The target is a TNT domain-containing protein from Burkholderiales, possibly just one domain of it.

Target sequence: MAHCRNDPYAEERKAAEAAGWKKPDGSVWWPPNRGFQGDPVATELQPGQQLDRYGSERGTFMATAGTPYTDRALAPGTDKIALLNNYEVAKAITVKAGPAIPWFGEQGLGTQFETEKSVGELVATGCLLRK

Starting minibinder sequence: SREELTRELFELIRQLREPMSNLYRQYRRGEISEEELYSKGDLFVDVQELAQRENASEEEMEEMIREARELLKEIFASQ

Predicted complex (target, then binder):
């Protein structure tokens, strides 16, 4: 069974790696597709699910709590400048879920979740609890 | 347009990279608090995330652009 058939970005990743993850103007070569390896799937997270994220509550991306940093494929240095915040699902929420594109020389493939509303809005409505 | 707002966000991310790296070094030297570092770093991570979103409204993007510009100003004033 070929688990790599969902890697439509392999050629771009190879080019970005060869360029040191930077474009000619010095800016970061960001992964495509909002960081998802393949098409994310609508998934309902149930009460009790533990999640975390680097960044403020204005964001919409989270991971399964405790996902190793290298599996997230975040920009290098993110864990040095941003806090890792923890949340628990309190009411079922629908998200888009899928693995992170391997990028920046990181393994990727850790599950990432994209919400429609910000984390802060989900906390305000009681869907997420700050831990 | 969405394309114009996205381009502006990526330009602000580009401008923020060196100032944020300098801010981290100030923290490591004990020159600023952990709170000052992380409040700015959290916003920088959010700007990066928003620039990549396909479903962000133009209002959200415009608000984030204003905040990213203010972040740049705040960091330069402190350096």
């Amino acid at each position: 069974m070929a688990h790599c058939r969902n890697d439509p970005y392999a050629e771009e990743r190879k080019a970005a790696e060869a360029a040191g993850w930077k474009k000619p103007d010095g800016s970061v070569w960001w992964p495509p597709n909002r960081g998802f390896q393949g098409d994310p799937v609508a998934t309902e997270l149930q009460p009790g699910q533990q999640l975390d994220r680097y960044g403020s509550e204005r964001g919409t991306f989270m991971a399964t709590a405790g996902t190793p940093y290298t599996d997230r494929a975040l920009a290098p240095g993110t864990d040095k400048i941003a806090l890792l915040n923890n949340y628990e699902v309190a009411k079922a929420i629908t998200v888009k879920a899928g693995p992170a594109i391997p990028w920046f020389g990181e393994q990727g493939l850790g599950t990432q979740f994209e919400t429609e509303k910000s984390v802060g809005e989900l906390v305000a409505t009681g869907c997420l609890l700050r831990k | 347009s969405r394309e114009e707002l996205t381009r502006e966000l990526f330009e602000l991310i580009r401008q923020l990279r060196e100032p944020m790296s300098n801010l981290y070094r100030q923290y490591r030297r004990g020159e600023i608090s952990e709170e000052e570092l992380y409040s700015k770093g959290d916003l920088f991570v959010d700007v990066q995330e928003l620039a990549q979103r396909e479903n962000a409204s133009e209002e959200e993007m415009e608000e984030m652009i204003r905040e990213a510009r203010e972040l740049l100003k705040e960091i330069f004033a402190s350096q």

Every structure and outcome here is computed, not measured, so the predicted effects on binding may be mistaken.

## Round 1: Leu37 and Asp42

We begin on the binder's second helix, with Leu37 to Asn and Asp42 to Leu. The pair is computed to be strongly unfavorable. In the starting design, Leu37 rests against the target's Ile81, while Asp42 lies along the target's Gly55, Ser56 and Ala82 and hydrogen-bonds to its Leu83 backbone. The variant has no dependable binding pose, so we can't see which substitution is responsible.

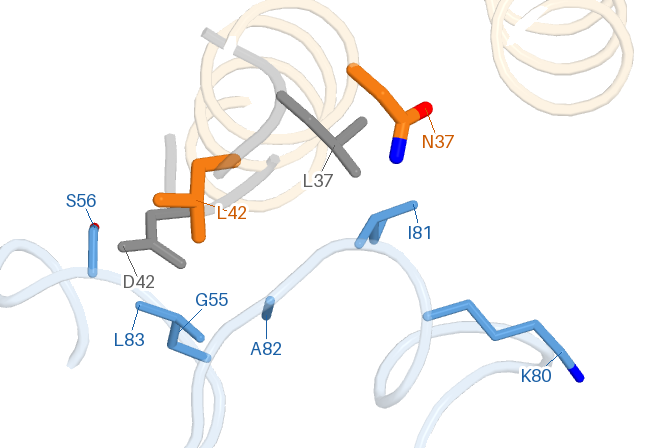
Leu37 to Asn and Asp42 to Leu near the target's Gly55, Ser56 and Lys80 through Leu83, with old side chains gray, new ones orange and target residues blue. Here and below, any dashes link polar atoms that lie close in one sampled model; only those that persist from model to model count as bonds in the text.

## Round 2: Arg17 and Asp42

Asp42 to Leu returns, now with Arg17 to Ala, and this too is computed to be strongly unfavorable. Arg17, on the first helix, touches the target's Val28 and sits near the like charge of its Lys22. Alanine would remove that repulsion, yet the model cannot place the variant reliably. Suspicion falls on Leu42, common to both rounds and unable to hydrogen-bond through its side chain, though it is never tested alone.

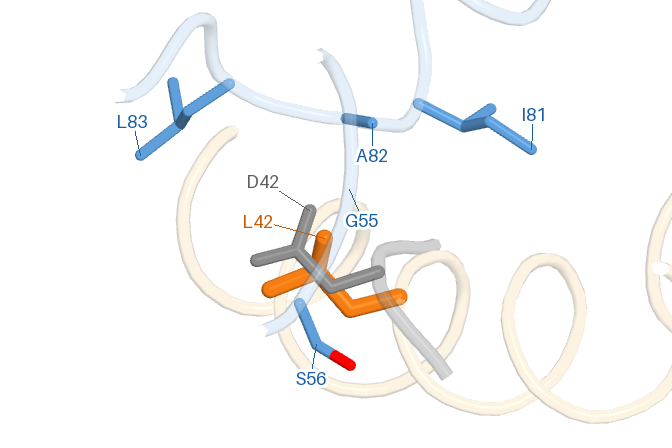
Asp42 to Leu beside the target's Gly55, Ser56, Ala82 and Leu83.

## Round 3: Gly41 and Glu49

Next come Gly41 to Ala and Glu49 to Tyr, both on the second helix. Together they are computed to be very unfavorable. Gly41 only grazes the target's Ile81 and Ala82. Glu49 forms a salt bridge with the target's Arg53 and hydrogen-bonds to its loop at Thr60 and Phe61. No trustworthy pose emerges. Losing the acid is a plausible cause, but so is crowding at position 41.

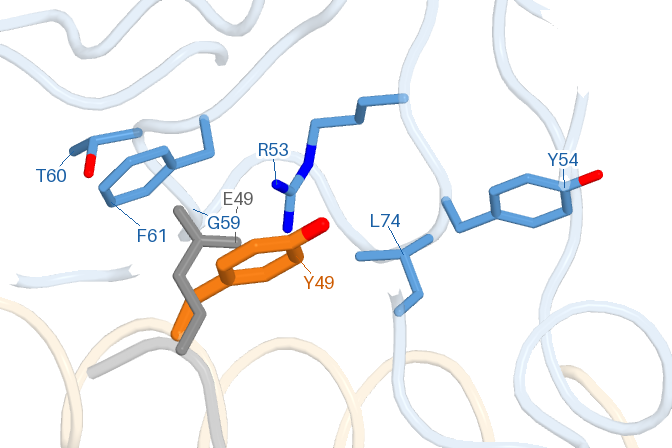
Glu49 to Tyr, laid onto the earlier design's pose, with the target's Arg53, Gly59, Thr60 and Phe61.

## Round 4: Tyr38 and Glu54

For Tyr38 to Ser with Glu54 to Pro, the computed effect is heavily unfavorable. The binder's Tyr38 spreads across the target's Ile81, Ala82 and Leu83, and Glu54, in the loop after the second helix, pairs with the target's Arg34. Serine is too small to cover that nonpolar patch, and proline has no charge. Either loss could explain the uncertain docking, so the starting design remains the current lead.

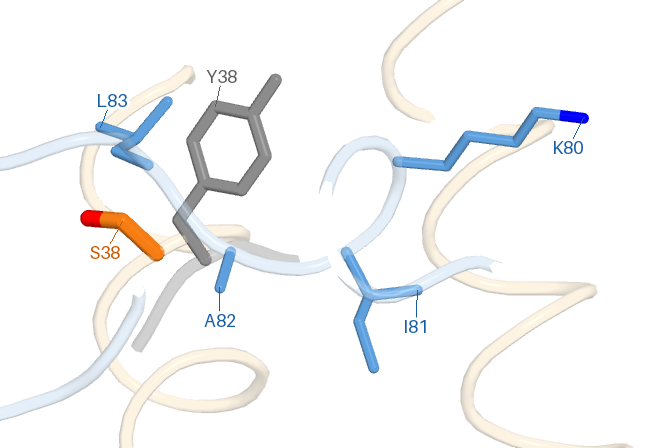
Tyr38 to Ser against the target's Lys80, Ile81, Ala82 and Leu83.

## Round 5: Val45 and Glu54

Now Val45 to Ile accompanies Glu54 to Pro, and the combination is computed to be favorable. On the second helix, Ile45 keeps valine's contact with the target's Gly55 and also reaches its Thr78. Pro54 gives up the salt bridge but still leans on the target's Arg34. Elsewhere, the binder's Asp46 gains a salt bridge to the target's Arg58, while Asp42 lets go of the target's Ala82 and Leu83, and Tyr24 of its Ile81.

Fuller packing or a stiffer loop may help; we can't divide the credit. Since proline is tolerated here, Ser38 looks the likelier problem in round 4. Both substitutions enter the current lead.

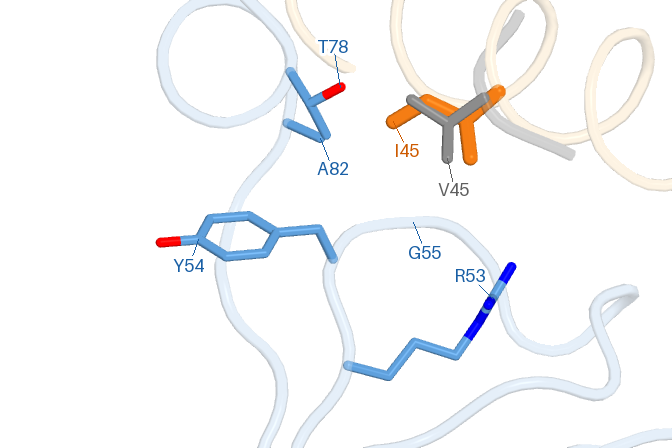
Val45 to Ile among the target's Arg53, Gly55, Thr78 and Ala82.

## Round 6: Leu16

Leu16 to Ile, on the first helix, is computed to be unfavorable. Neither side chain makes lasting contact with the target, though the binder's Ile45 takes over from Phe44 in touching the target's Ile81. That swap hardly explains the result. Perhaps isoleucine, which branches close to the backbone, fits this helix less comfortably. Leu16 stays.

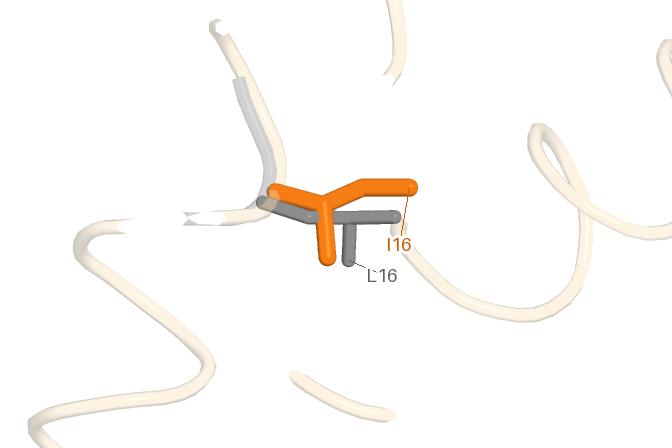
Leu16 to Ile, with no target residue close enough to be drawn.

## Round 7: Arg14 and Glu49

Here we take Arg14 to Tyr and Glu49 to Leu, a pairing computed to be sharply unfavorable. In the current lead, Arg14 on the first helix lies against the target's Gly26 and Ser27, and Glu49 holds the target's Arg53 and Thr60 backbone. The variant finds no convincing pose. Leucine, like tyrosine in round 3, cannot supply a negative charge at position 49, though each time another substitution may share the blame.

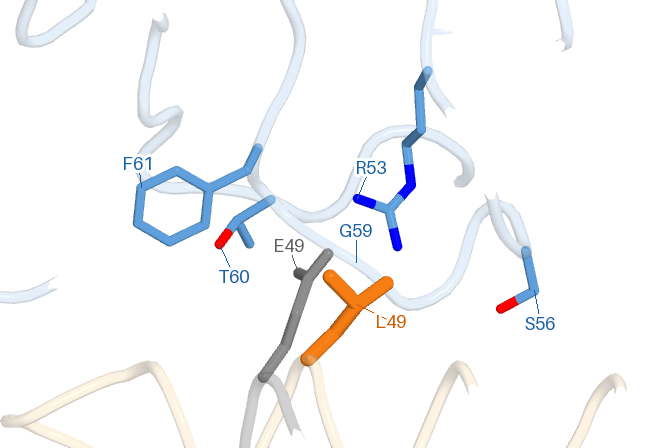
Glu49 to Leu, laid onto the earlier design's pose, with the target's Arg53, Ser56, Thr60 and Phe61.

## Round 8: Met20 and Tyr38

Combining Met20 to Gln with Tyr38 to Trp is computed to be strongly unfavorable. Both original side chains touch the target's Ile81, Met20 from the first helix and Tyr38 from the second, and the variant's placement is unresolved. Glutamine brings a polar group to a greasy spot, and tryptophan may be too bulky. With round 4, this hints that position 38 needs something close to tyrosine's size.

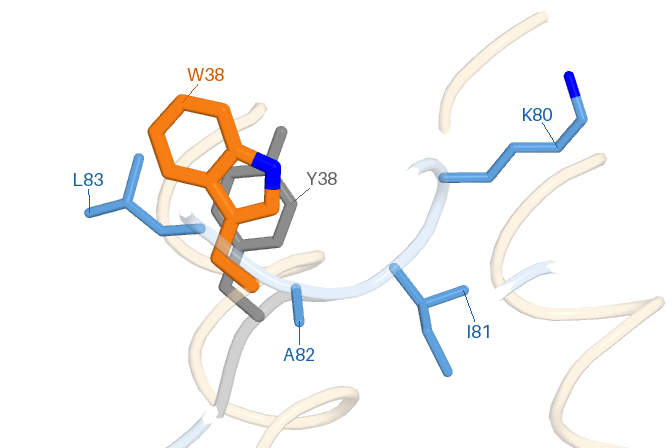
Tyr38 to Trp beside the target's Lys80, Ile81, Ala82 and Leu83.

## Round 9: Asp46 and Gln52

Asp46 to Gly and Gln52 to Met, both on the second helix, are computed to be very unfavorable together. Asp46 hydrogen-bonds to the target's Ser56 and pairs with its Arg58, while Gln52 rests on its Trp30. No reliable complex is predicted. Glycine removes the acid and tends to loosen a helix, making it the natural suspect, although methionine isn't cleared.

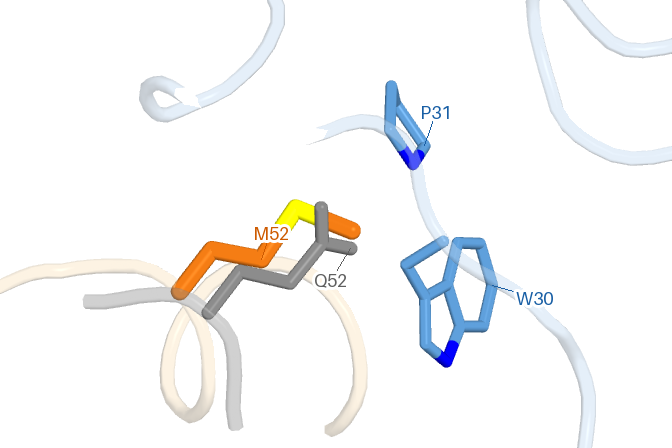
Gln52 to Met near the target's Trp30 and Pro31.

## Round 10: Glu67

On the third helix, Glu67 to Asp is computed to be strongly unfavorable. The shorter acid keeps the salt bridge to the target's Arg58 and even packs against it. But the binder's Asp46 leaves Arg58 for the target's Arg53 and Ser56 backbone. The binder's Arg14 also slips off the target's Ser27, while Asp42 regains its bond to the target's Leu83.

The longer glutamate may let Asp46 and Glu67 share Arg58, though these trades don't fully account for so large a change. Glu67 stays.

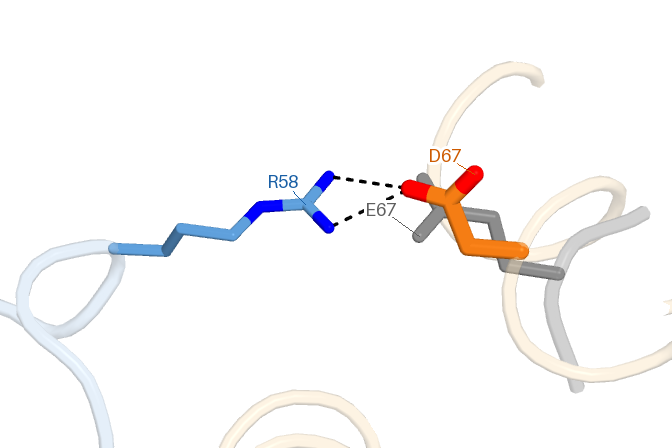
Glu67 to Asp with the target's Arg58.

## Round 11: Gln26 and Leu37

We now pair Gln26 to Met with Leu37 to Asn, and the result is computed to be favorable. Position 26, on the first helix, stays clear of the target with either side chain. Asn37 trades leucine's contact with the target's Ile81 for a hydrogen bond to its Lys80 backbone, and the binder's Ile45 now reaches Ile81.

A small amide suits an exposed backbone group, so that bond is an appealing explanation, although Met26 could contribute indirectly. This also points further toward Leu42 as the trouble in round 1. Both substitutions join the current lead.

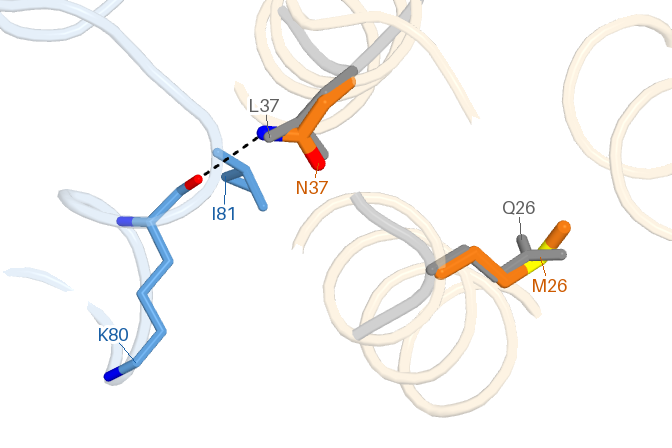
Leu37 to Asn and Gln26 to Met, with the target's Lys80 and Ile81.

## Round 12: Asn37 and Gln52

With Asn37 to Asp and Gln52 to Tyr, the design is computed to be far less favorable. Asn37 bonds to the target's Lys80 backbone and Gln52 lies on its Trp30, but the variant has no settled pose. Aspartate matches asparagine in size yet ordinarily cannot donate a hydrogen bond, and tyrosine may crowd Trp30. Either could matter.

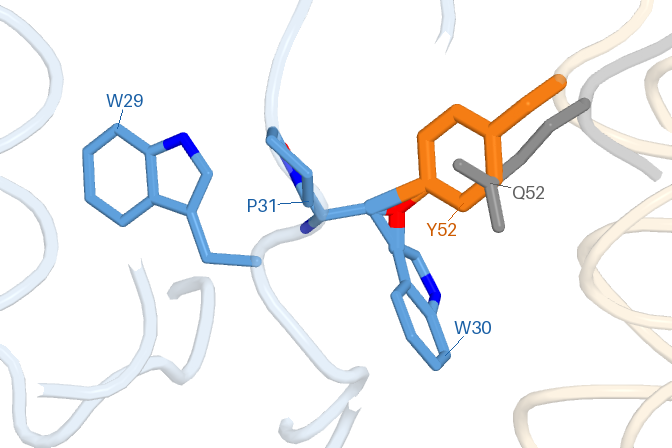
Gln52 to Tyr beside the target's Trp29, Trp30 and Pro31.

## Round 13: Arg14 and Pro54

Arg14 to Tyr comes back, this time with Pro54 to Gln, and the computed outcome is strongly unfavorable. Tyr14 touches the target's Gly26 and Ser27, as arginine does. Gln54, however, loses proline's contact with the target's Arg34, and the binder's Asp46 loses its salt bridge to the target's Arg58, echoing round 10. Those losses may be the cause, though Tyr14 has now appeared in two unfavorable pairs. Neither substitution is kept.

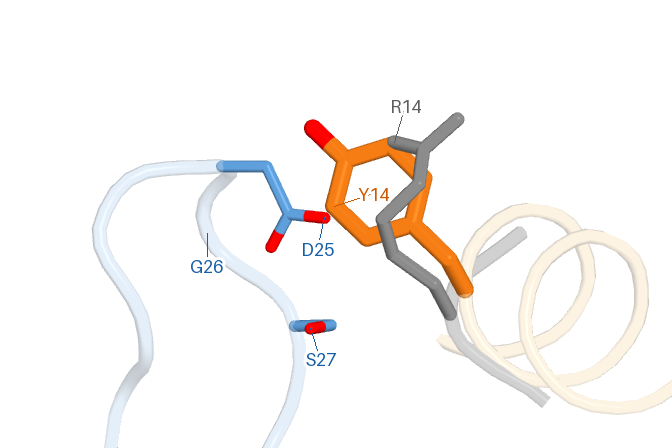
Arg14 to Tyr near the target's Asp25, Gly26 and Ser27.

## Round 14: Asn37

By itself, Asn37 to Tyr is computed to be heavily unfavorable. Where asparagine bonds neatly to the target's Lys80 backbone, tyrosine leaves the binder without a credible pose. Since leucine also docks from this position, the missing hydrogen bond is probably only part of the story; the ring may simply be too large.

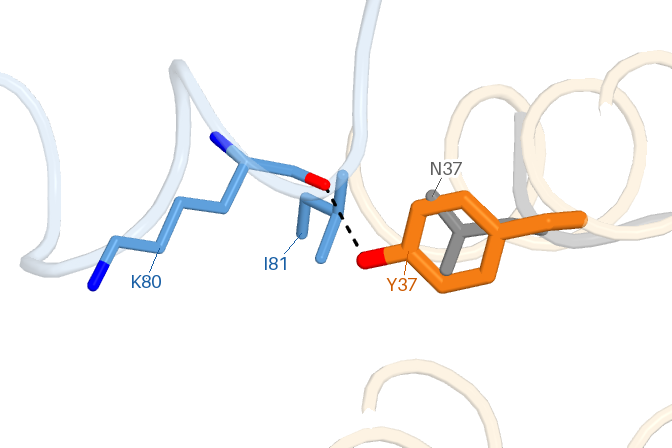
Asn37 to Tyr next to the target's Lys80 and Ile81.

## Round 15: Ile13

Ile13 to Ala, on the first helix, is computed to be favorable. Isoleucine only brushes the target's Trp30, and alanine makes no lasting target contact. The backbone of the binder's Gln52 gains a hydrogen bond to the target's Arg34, while Phe10 leaves the target's Trp30 and Met20 leaves its Ile81. A smaller, helix-friendly residue may let the binder settle differently, though the contacts alone don't make the benefit obvious. Ala13 goes into the current lead.

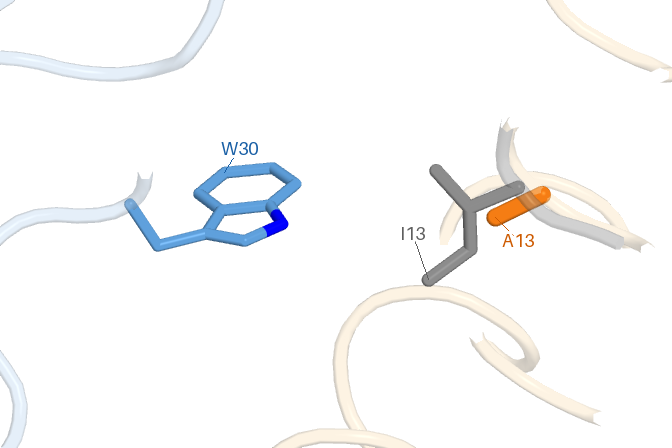
Ile13 to Ala near the target's Trp30.

## Round 16: Gly41

The substitution Gly41 to Ile is computed to be strongly unfavorable. Glycine just skims the target's Ile81, and with isoleucine the model can no longer position the binder with confidence. There is probably little room for a side chain where these surfaces meet, which would also fit the alanine in round 3. Gly41 stays.

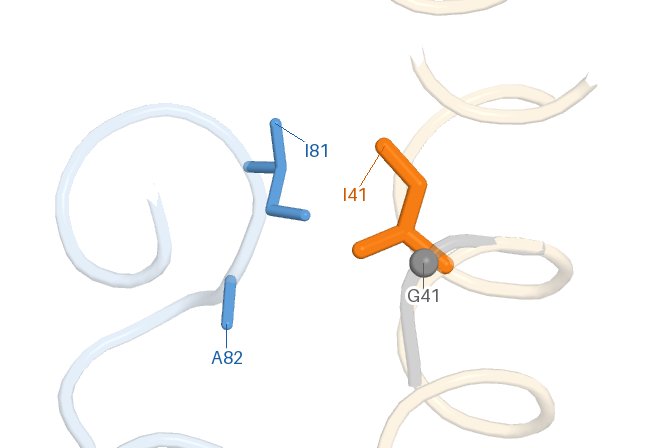
Gly41 to Ile beside the target's Ile81 and Ala82.

## What the predictions favor

The best design overall comes from round 15 and carries Ile13 to Ala, Gln26 to Met, Leu37 to Asn, Val45 to Ile and Glu54 to Pro. It is computed to be far more favorable than the start, with a confidently modelled interface.

Final sequence: SREELTRELFELARQLREPMSNLYRMYRRGEISEEENYSKGDLFIDVQELAQRPNASEEEMEEMIREARELLKEIFASQ

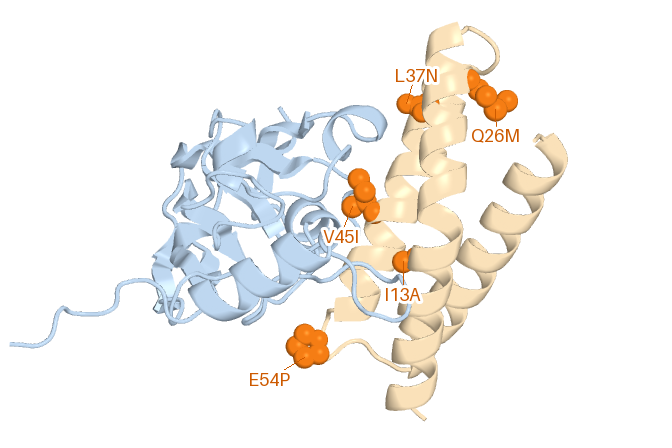
The whole final complex, with the target pale blue, the binder pale orange and side chains that differ from the start as orange spheres.

The binder's second helix carries most of the interface. Along the target's Lys80 through Leu83, the predictions favor closely fitted packing from Tyr38, Phe44 and Ile45, a small amide at position 37 for the backbone, and glycine at 41. The target's arginines call for acids: the binder's Glu49 for Arg53, and Asp46 with the full-length Glu67 for Arg58. Asp42 lies along the target's Gly55 and Ser56. Toward the edge, the binder's Gln48 and Gln52 cover the target's Trp30, Pro54 meets its Arg34, and Arg14 and Arg17 touch its Gly26 through Val28, with little alanine preferred at 13.

Single substitutions argue against bulk at binder positions 37 and 41, a shorter acid at 67, and isoleucine at 16. Paired substitutions suggest, less firmly, avoiding the loss of the acids at 42, 46 and 49, a much smaller or larger residue at 38, and replacement of Gln52 or Pro54.